A glutamate stands at the head of a helix otherwise rich in small, nonpolar side chains, and it is the landmark of this site on a bacterial DUF1330 domain-containing protein. The binder is a 124-residue nanobody, numbered sequentially rather than by an antibody scheme. All structures and binding effects here are inferred by computation, not measured.

Target sequence: MSKVIQVVVYKSVSDPEKLAAYAVLARPAMEKAGAKFIARGVPFAVKEDGEAVRTIVIEWESMEAAENGYNSPDYQNALKALDNGAKRAFMYLDAD

Starting binder: DVQLVESGGGLVQPGGSLRLSCAASGFTISDYVMSWFRQAPGKEREFIGAIAGKDGRLYYAVSEKGRFTISRDNSKNTLYLQMNSLRPEDTAVYYCAAHKADPDQTDFDDVAYWGQGTLVTVSS

Folding the sequences together gives this model.
Amino acid sequence: MSKVIQVVVYKSVSDPEKLAAYAVLARPAMEKAGAKFIARGVPFAVKEDGEAVRTIVIEWESMEAAENGYNSPDYQNALKALDNGAKRAFMYLDAD
Amino acid sequence: DVQLVESGGGLVQPGGSLRLSCAASGFTISDYVMSWFRQAPGKEREFIGAIAGKDGRLYYAVSEKGRFTISRDNSKNTLYLQMNSLRPEDTAVYYCAAHKADPDQTDFDDVAYWGQGTLVTVSS
Repeated sequence: MSKVIQVVVYKSVSDPEKLAAYAVLARPAMEKAGAKFIARGVPFAVKEDGEAVRTIVIEWESMEAAENGYNSPDYQNALKALDNGAKRAFMYLDAD
Repeated sequence: DVQLVESGGGLVQPGGSLRLSCAASGFTISDYVMSWFRQAPGKEREFIGAIAGKDGRLYYAVSEKGRFTISRDNSKNTLYLQMNSLRPEDTAVYYCAAHKADPDQTDFDDVAYWGQGTLVTVSS
């Protein structure tokens, strides 16, 4: 079975303190669920219509693992801490 | 110079209590998400909880309910962990950490500062 790549793109941040709390809670929750963080940050270079916005690339062993991570109690607790402090797009691809 | 120094660890009987302190210098703790982690021998580091924001909002790991309480004293720039009803499985090195998300920074989800750790041993 192919691995899954999750791409997270931040659309806006309205509350940096809530985002910080989310990040502290979410990172351990995702790693416990099997997330492998490949890259994260603001792109240092963009082309065409690219945007220099916070982007995260995560590898999962399967889509089932990614879904279990998202639905895990620890991650859902992190989402409560975020409390609309940021808007993100989550996108999932089959790895090559 | 930024520094986080944990203290208050030691040997305690099962059912006992300890209060850990984390003294911060070089930054203001109310500007950061301050957190407690622990690492038992042979295990990965485990999140316990955090205190964030000017109003001191509290967040705990789902598994850590009722026995541990996080607080801070902004006038002393110090973070606390009150641990009650201690069990042998609570034996670990306890670390405090500071994190401040900045959406314009590449490392926004990394811990900015770690303490050196303080050992808690619960005998059984």

The glutamate is the target's Glu17, and at the outset it pairs with binder Arg57. Further along the helix, target Ala20, Ala21, Val24 and Leu25 lie under binder Val33, Phe47, Tyr59 and His99. In CDR3, Asp109 and Asp110 face a basic patch made of target Arg27, Arg40 and Arg54. Each trial mutates the best design so far, which I call the template.

## Trial 1: Y59F + D110N

The predicted effect of Y59F + D110N on binding is strongly unfavorable. In the template, CDR2 Tyr59 rests on target Ala21, Leu25 and Ala81, while Asp110 forms salt bridges with target Arg27 and Arg40. The mutations remove only a hydroxyl and a charge, yet the variant cannot be placed reliably on the target. Either loss could be responsible, and neither mutation is kept.

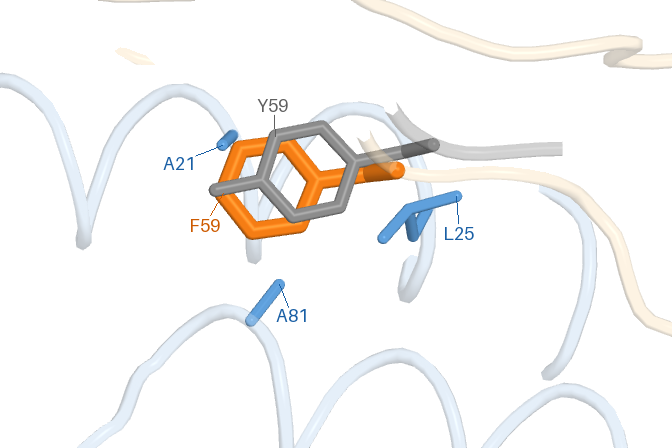
Y59F beside target Ala21, Leu25 and Ala81, with the old side chain in gray, the new one in orange and target residues in blue. Dashes in these pictures mark polar contacts in a single prediction; some don't hold up in repeat predictions, and the text doesn't count them.

## Trial 2: D104I + D109T

If the binder takes on D104I + D109T, its engagement will likely be severely impaired, so the template stands. In CDR3, Asp104 only grazes target Val42, but Asp109 pairs with target Arg27, Arg40 and Arg54. Threonine cannot replace that charge, although with two changes and no dependable model of the complex this remains a suspicion.

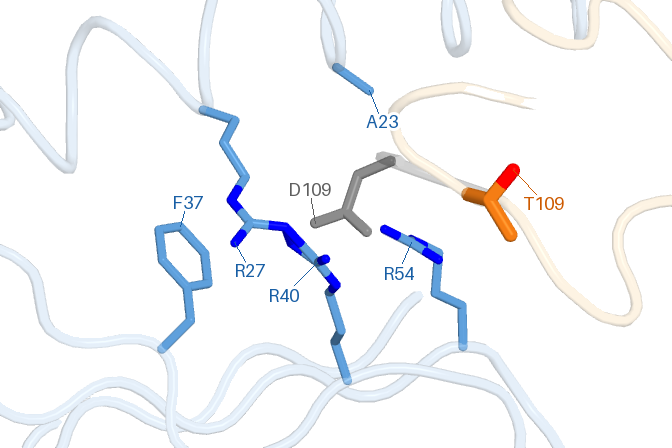
D109T among target Ala23, Arg27, Phe37, Arg40 and Arg54.

## Trial 3: G53H + Y59I + P103W

Predicted binding with G53H + Y59I + P103W worsens sharply, and the set is dropped. Bulky rings replace CDR2 Gly53, at the edge of target Glu17, and CDR3 Pro103, which sits against target Val13. Binder position 59 meanwhile loses its aromatic ring. No convincing arrangement emerges, so I cannot separate crowding from lost packing.

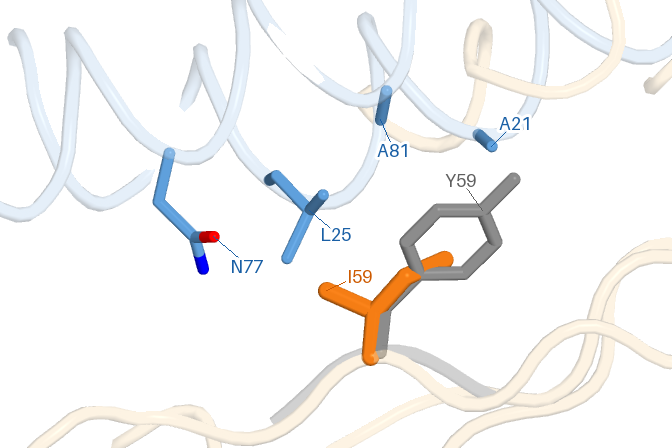
Y59I overlaid on the template's pose, near target Ala21, Leu25, Asn77 and Ala81.

## Trial 4: Y59V + H99L + D110E

Carrying Y59V + H99L + D110E, the modelled complex appears far less stable than the template, which stays. Valine has much less reach than binder Tyr59, leucine replaces the CDR3 histidine lying on target Ala20 and Val24, and glutamate moves the charge of binder Asp110 outward. The variant's position is too uncertain to read new contacts.

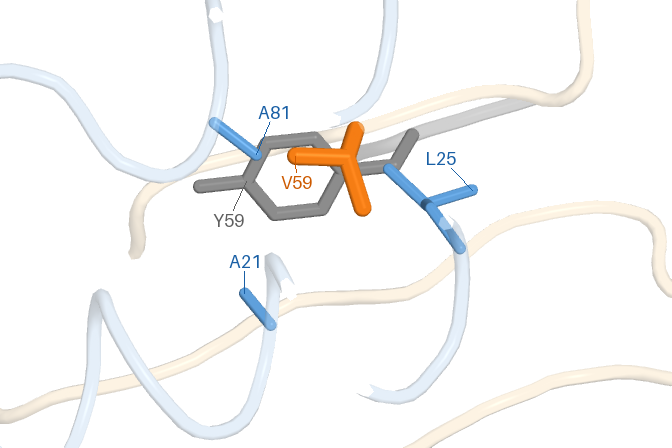
Y59V facing target Ala21, Leu25 and Ala81.

## Trial 5: V33L

V33L yields a binder predicted to grip the target more firmly, and it becomes the template. In CDR1, Val33 touches target Ala20 and Val24, whereas the longer leucine covers Ala20 and Ala21. Alanines leave room above a helix, and leucine plausibly fills it better.

The neighbors adjust too. Binder Phe37 meets target Val24, and the binder's Gly53 backbone hydrogen-bonds to target Glu17. Binder Arg57 trades its salt bridge for a hydrogen bond to the backbone of target Lys80, while binder Tyr59 and Val62 lose touch with target Leu25 and Pro73, respectively.

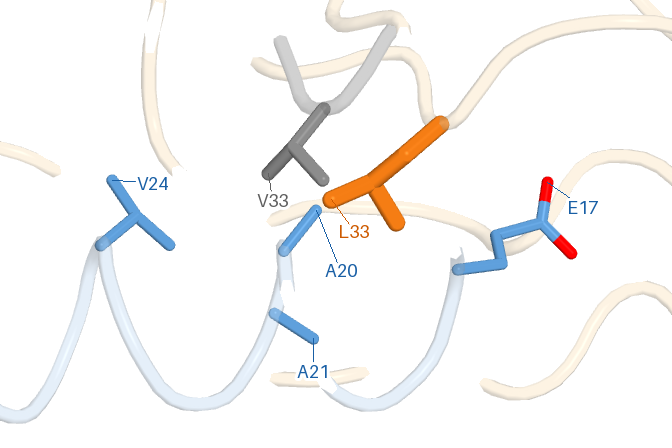
V33L with target Glu17, Ala20, Ala21 and Val24.

## Trial 6: A101V

With A101V, the computed interface is likely better than the template's, and the mutation is carried forward. CDR3 Ala101 touches target Pro16, and valine extends that contact to Glu17, probably covering more of the helix's first turn. The gain comes even though binder Phe108 leaves target Arg54 and binder Asp109 loses its salt bridge to target Arg27.

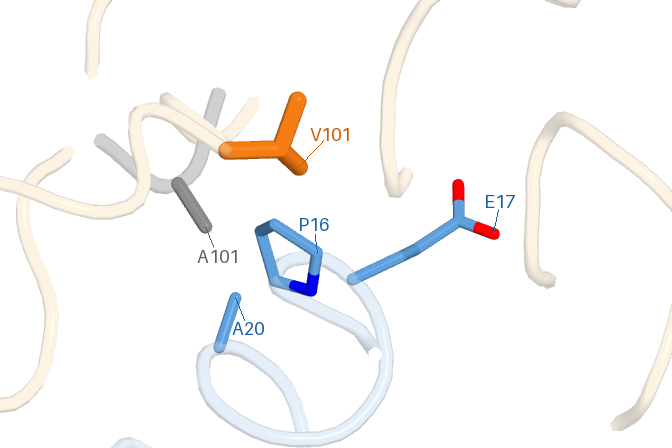
A101V next to target Pro16, Glu17 and Ala20.

## Trial 7: H99I + K100W + D109L

The expected effect of H99I + K100W + D109L is favorable for binding, and all three CDR3 mutations enter the template. Ile99 keeps the histidine's contact with target Val24, and Trp100, like the lysine, only brushes target Ala20. Asp109 by now has no consistent partner, whereas leucine lies against target Leu19, Ala20 and Arg54. A more hydrophobic loop may suit this surface, but no single mutation can take the credit.

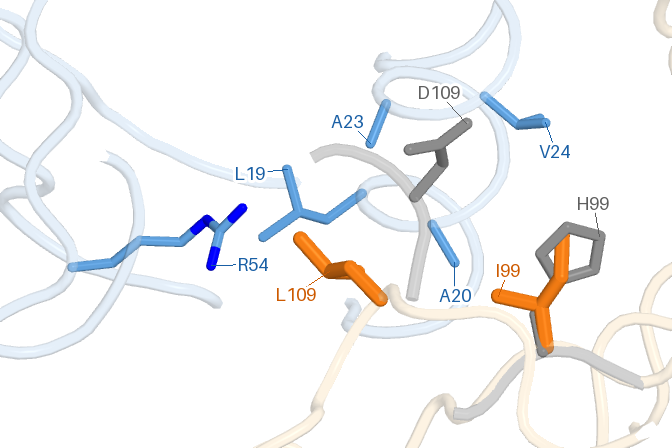
D109L and H99I near target Leu19, Ala20, Ala23, Val24 and Arg54, with the old binder overlaid on the new pose.

## Trial 8: G53K

If the binder takes on G53K, its engagement is predicted to be impaired, so glycine stays. Lysine keeps the backbone hydrogen bond to target Glu17 and adds packing against it. However, binder Lys54 loses its own backbone bond to that glutamate, and binder Ile99 leaves target Val24. A side chain here may disturb how the binder seats.

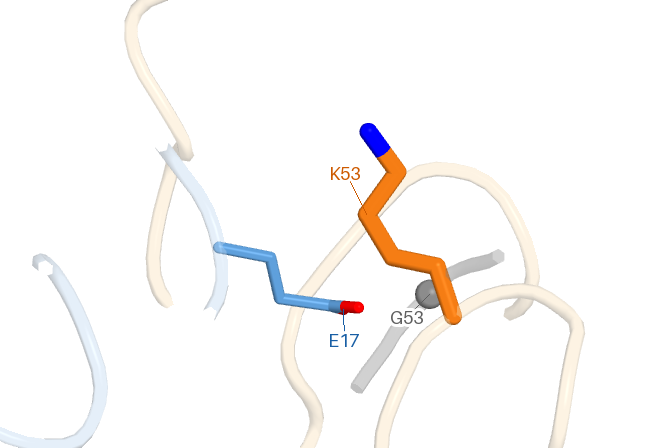
G53K beside target Glu17.

## Trial 9: V101L + F108W

Modelled binding with V101L + F108W worsens greatly, and the template is unchanged. Val101 presses against target Glu17, but leucine merely skims Pro16 and Ala20. Phe108 lies on target Pro16 and Leu19, while tryptophan sits against Arg27 instead. Binder Val62 also loses target Asp74. One or both larger side chains may outgrow the space under CDR3.

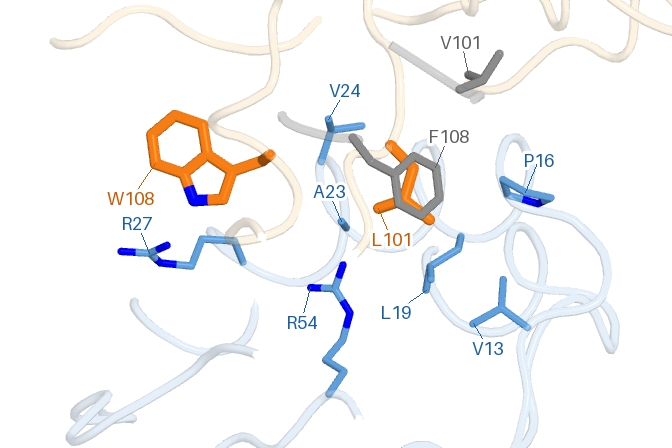
F108W and V101L near target Pro16, Leu19, Ala23 and Arg27, with the old binder overlaid on the new pose.

## Trial 10: Y59R

Carrying Y59R, the predicted complex appears much less stable than the template, and the mutation is discarded. A flexible cation replaces the ring lying on target Ala21 and Ala81, and no trustworthy placement results. This trial isolates binder position 59, and it suggests that the small nonpolar patch suits tyrosine far better than a charged group.

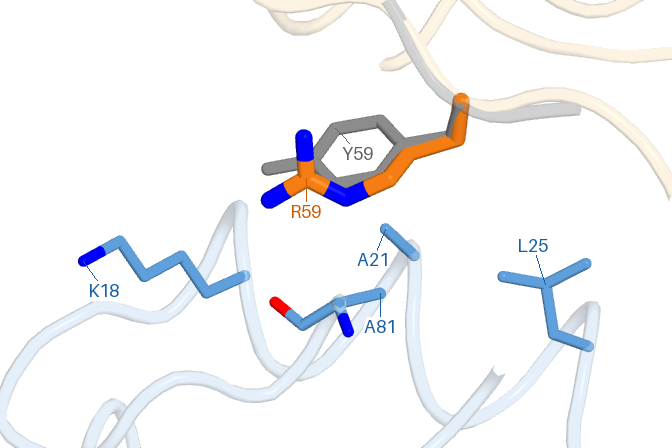
Y59R overlaid on the template's pose, with target Lys18, Ala21, Leu25 and Ala81.

## Trial 11: A52S

A52S yields a binder expected to grip about as firmly as the template, and it is not adopted. CDR2 Ala52 rests against target Glu17, and serine turns that contact into a hydrogen bond. Binder Leu33 also reaches the glutamate, but binder Lys54 loses its backbone bond to it, so gains and losses may cancel.

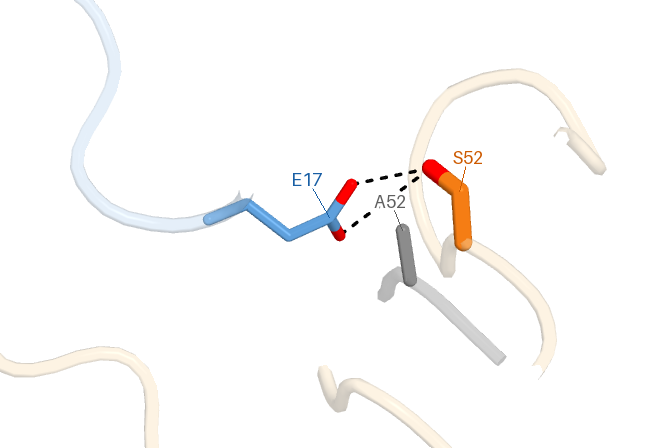
A52S next to target Glu17.

## Trial 12: W100Y + L109Q

With W100Y + L109Q, the computed interface is likely on a par with the template's, and neither mutation is retained. Tyr100 lacks even the tryptophan's glancing contact with target Ala20. Gln109 meets target Val24 in place of Leu19, Ala20 and Arg54. Binder Lys54 loses its backbone bond to target Glu17, and binder Val62 leaves target Asp74. The contacts do not explain why these losses cost so little.

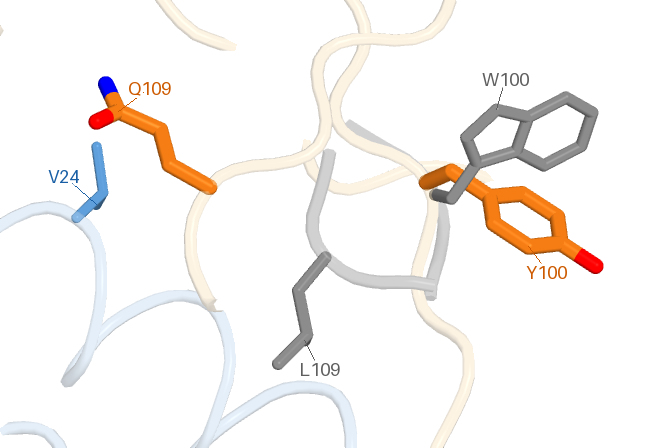
L109Q and W100Y with target Val24, the old binder overlaid on the new pose.

## Trial 13: R57F + V101Y + F108V

The predicted effect of R57F + V101Y + F108V is highly unfavorable, leaving the template as it is. Binder Arg57 sits near the like-charged target Lys18 but pairs with target Asp83, and phenylalanine can do neither. Tyrosine adds bulk where Val101 meets target Glu17, and valine removes the ring lying on target Pro16 and Leu19. Without a credible structure, I cannot apportion the damage.

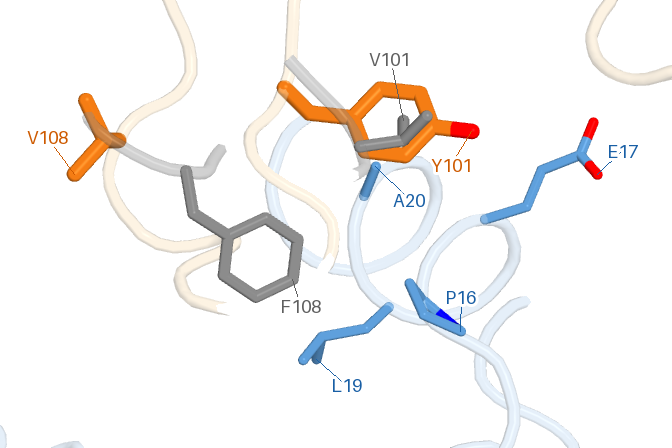
V101Y and F108V with target Pro16, Glu17, Leu19 and Ala20.

## Trial 14: G53Y

If the binder takes on G53Y, its engagement is expected to be badly impaired, and glycine again stays. Like lysine, tyrosine keeps the backbone bond and leans on target Glu17 while binder Ile99 loses target Val24. New contacts from binder Thr106 to target Leu19 and Arg54 do not compensate. The repeated pattern suggests that bulk here shifts the binder on the helix.

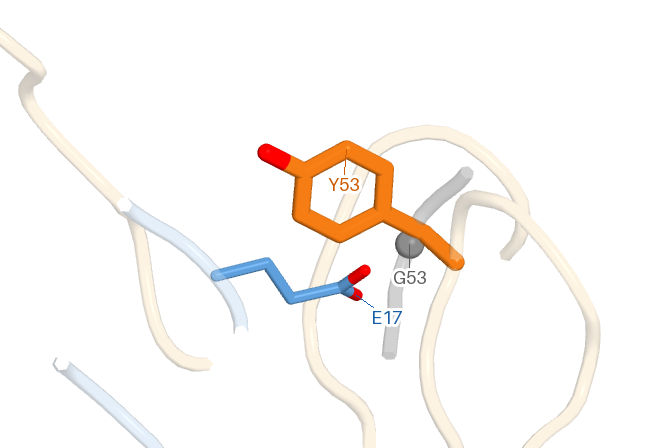
G53Y alongside target Glu17.

## Trial 15: D110P

Computed binding with D110P worsens, so aspartate remains. Binder Asp110 has no persistent target contact in this template, whereas proline touches target Ala23. Binder Val101 also moves from target Glu17 to Leu19 and Ala20. Proline's rigid backbone may reshape CDR3, or the missing charge may matter near the target's arginines.

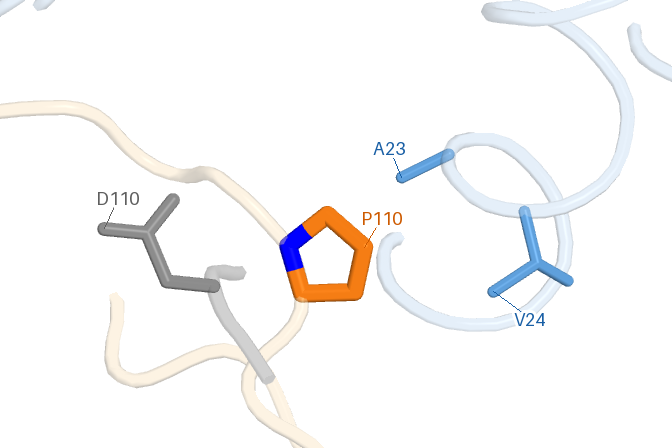
D110P near target Ala23 and Val24.

## Trial 16: D55S + L109D

Carrying D55S + L109D, the modelled complex appears more stable than the template, and both mutations are kept. CDR2 Asp55 holds a negative charge close to target Glu17, whereas serine hydrogen-bonds to it through both backbone and side chain. The restored Asp109 leaves the leucine's site to lie against target Ala23, Val24 and Arg27, forming a salt bridge with the arginine.

Elsewhere, binder Gln105 gains a backbone hydrogen bond to target Arg54 and binder Phe108 reaches target Tyr10, while binder Val62 loses target Asp74. Better charge matching is a plausible reason for the gain, though the two mutations are not tested apart.

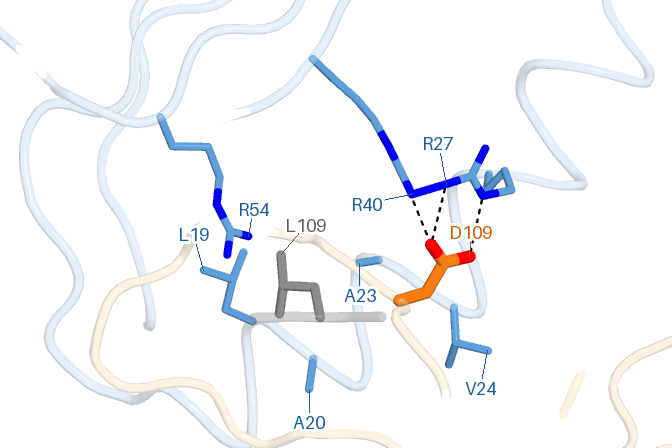
L109D among target Leu19, Ala20, Ala23, Val24, Arg27, Arg40 and Arg54.

## What the target wants

The best design overall comes from trial 16. It differs from the start by V33L + D55S + H99I + K100W + A101V, has a confidently modelled interface and is predicted to bind far better.

Final binder: DVQLVESGGGLVQPGGSLRLSCAASGFTISDYLMSWFRQAPGKEREFIGAIAGKSGRLYYAVSEKGRFTISRDNSKNTLYLQMNSLRPEDTAVYYCAAIWVDPDQTDFDDVAYWGQGTLVTVSS

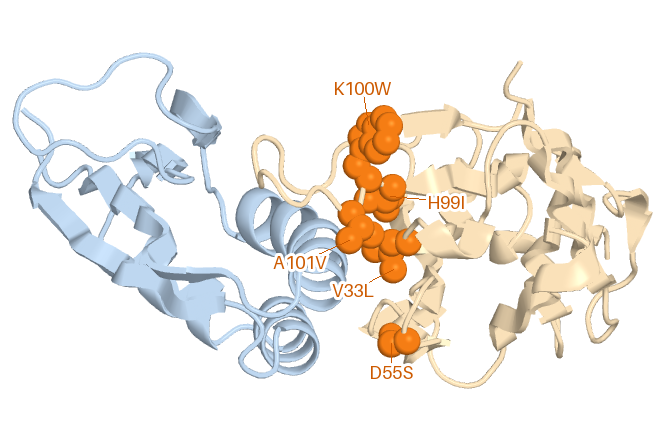
The whole final complex, with the target in pale blue, the binder in pale orange and side chains that differ from the start as orange spheres.

The predictions favor a close-fitting nonpolar cover over the target helix from Pro16 to Leu25. Binder Leu33 and Val101 each help as single mutations, and Phe37, Phe47 and Ile99 gather around target Val24. Binder Tyr59 covers target Ala21 and Ala81, and every variant replacing it fares far worse, although only arginine is tested alone.

Around target Glu17, they favor a compact CDR2 that offers backbone hydrogen bonds from positions 53 to 55, with glycine at 53 and probably a small neutral donor at 55. In CDR3, the best model sets Phe108 against target Tyr10, Ala23, Arg54 and Ile56, and Asp109 against target Arg27, though leucine and glutamine at 109 also appear in competitive variants.

On the binder, the predictions argue against large side chains at 53, arginine at 59 and proline at 110. More tentatively, since those mutations come in groups, they discourage an acid at 55, anything larger than valine at 101 and resizing Phe108.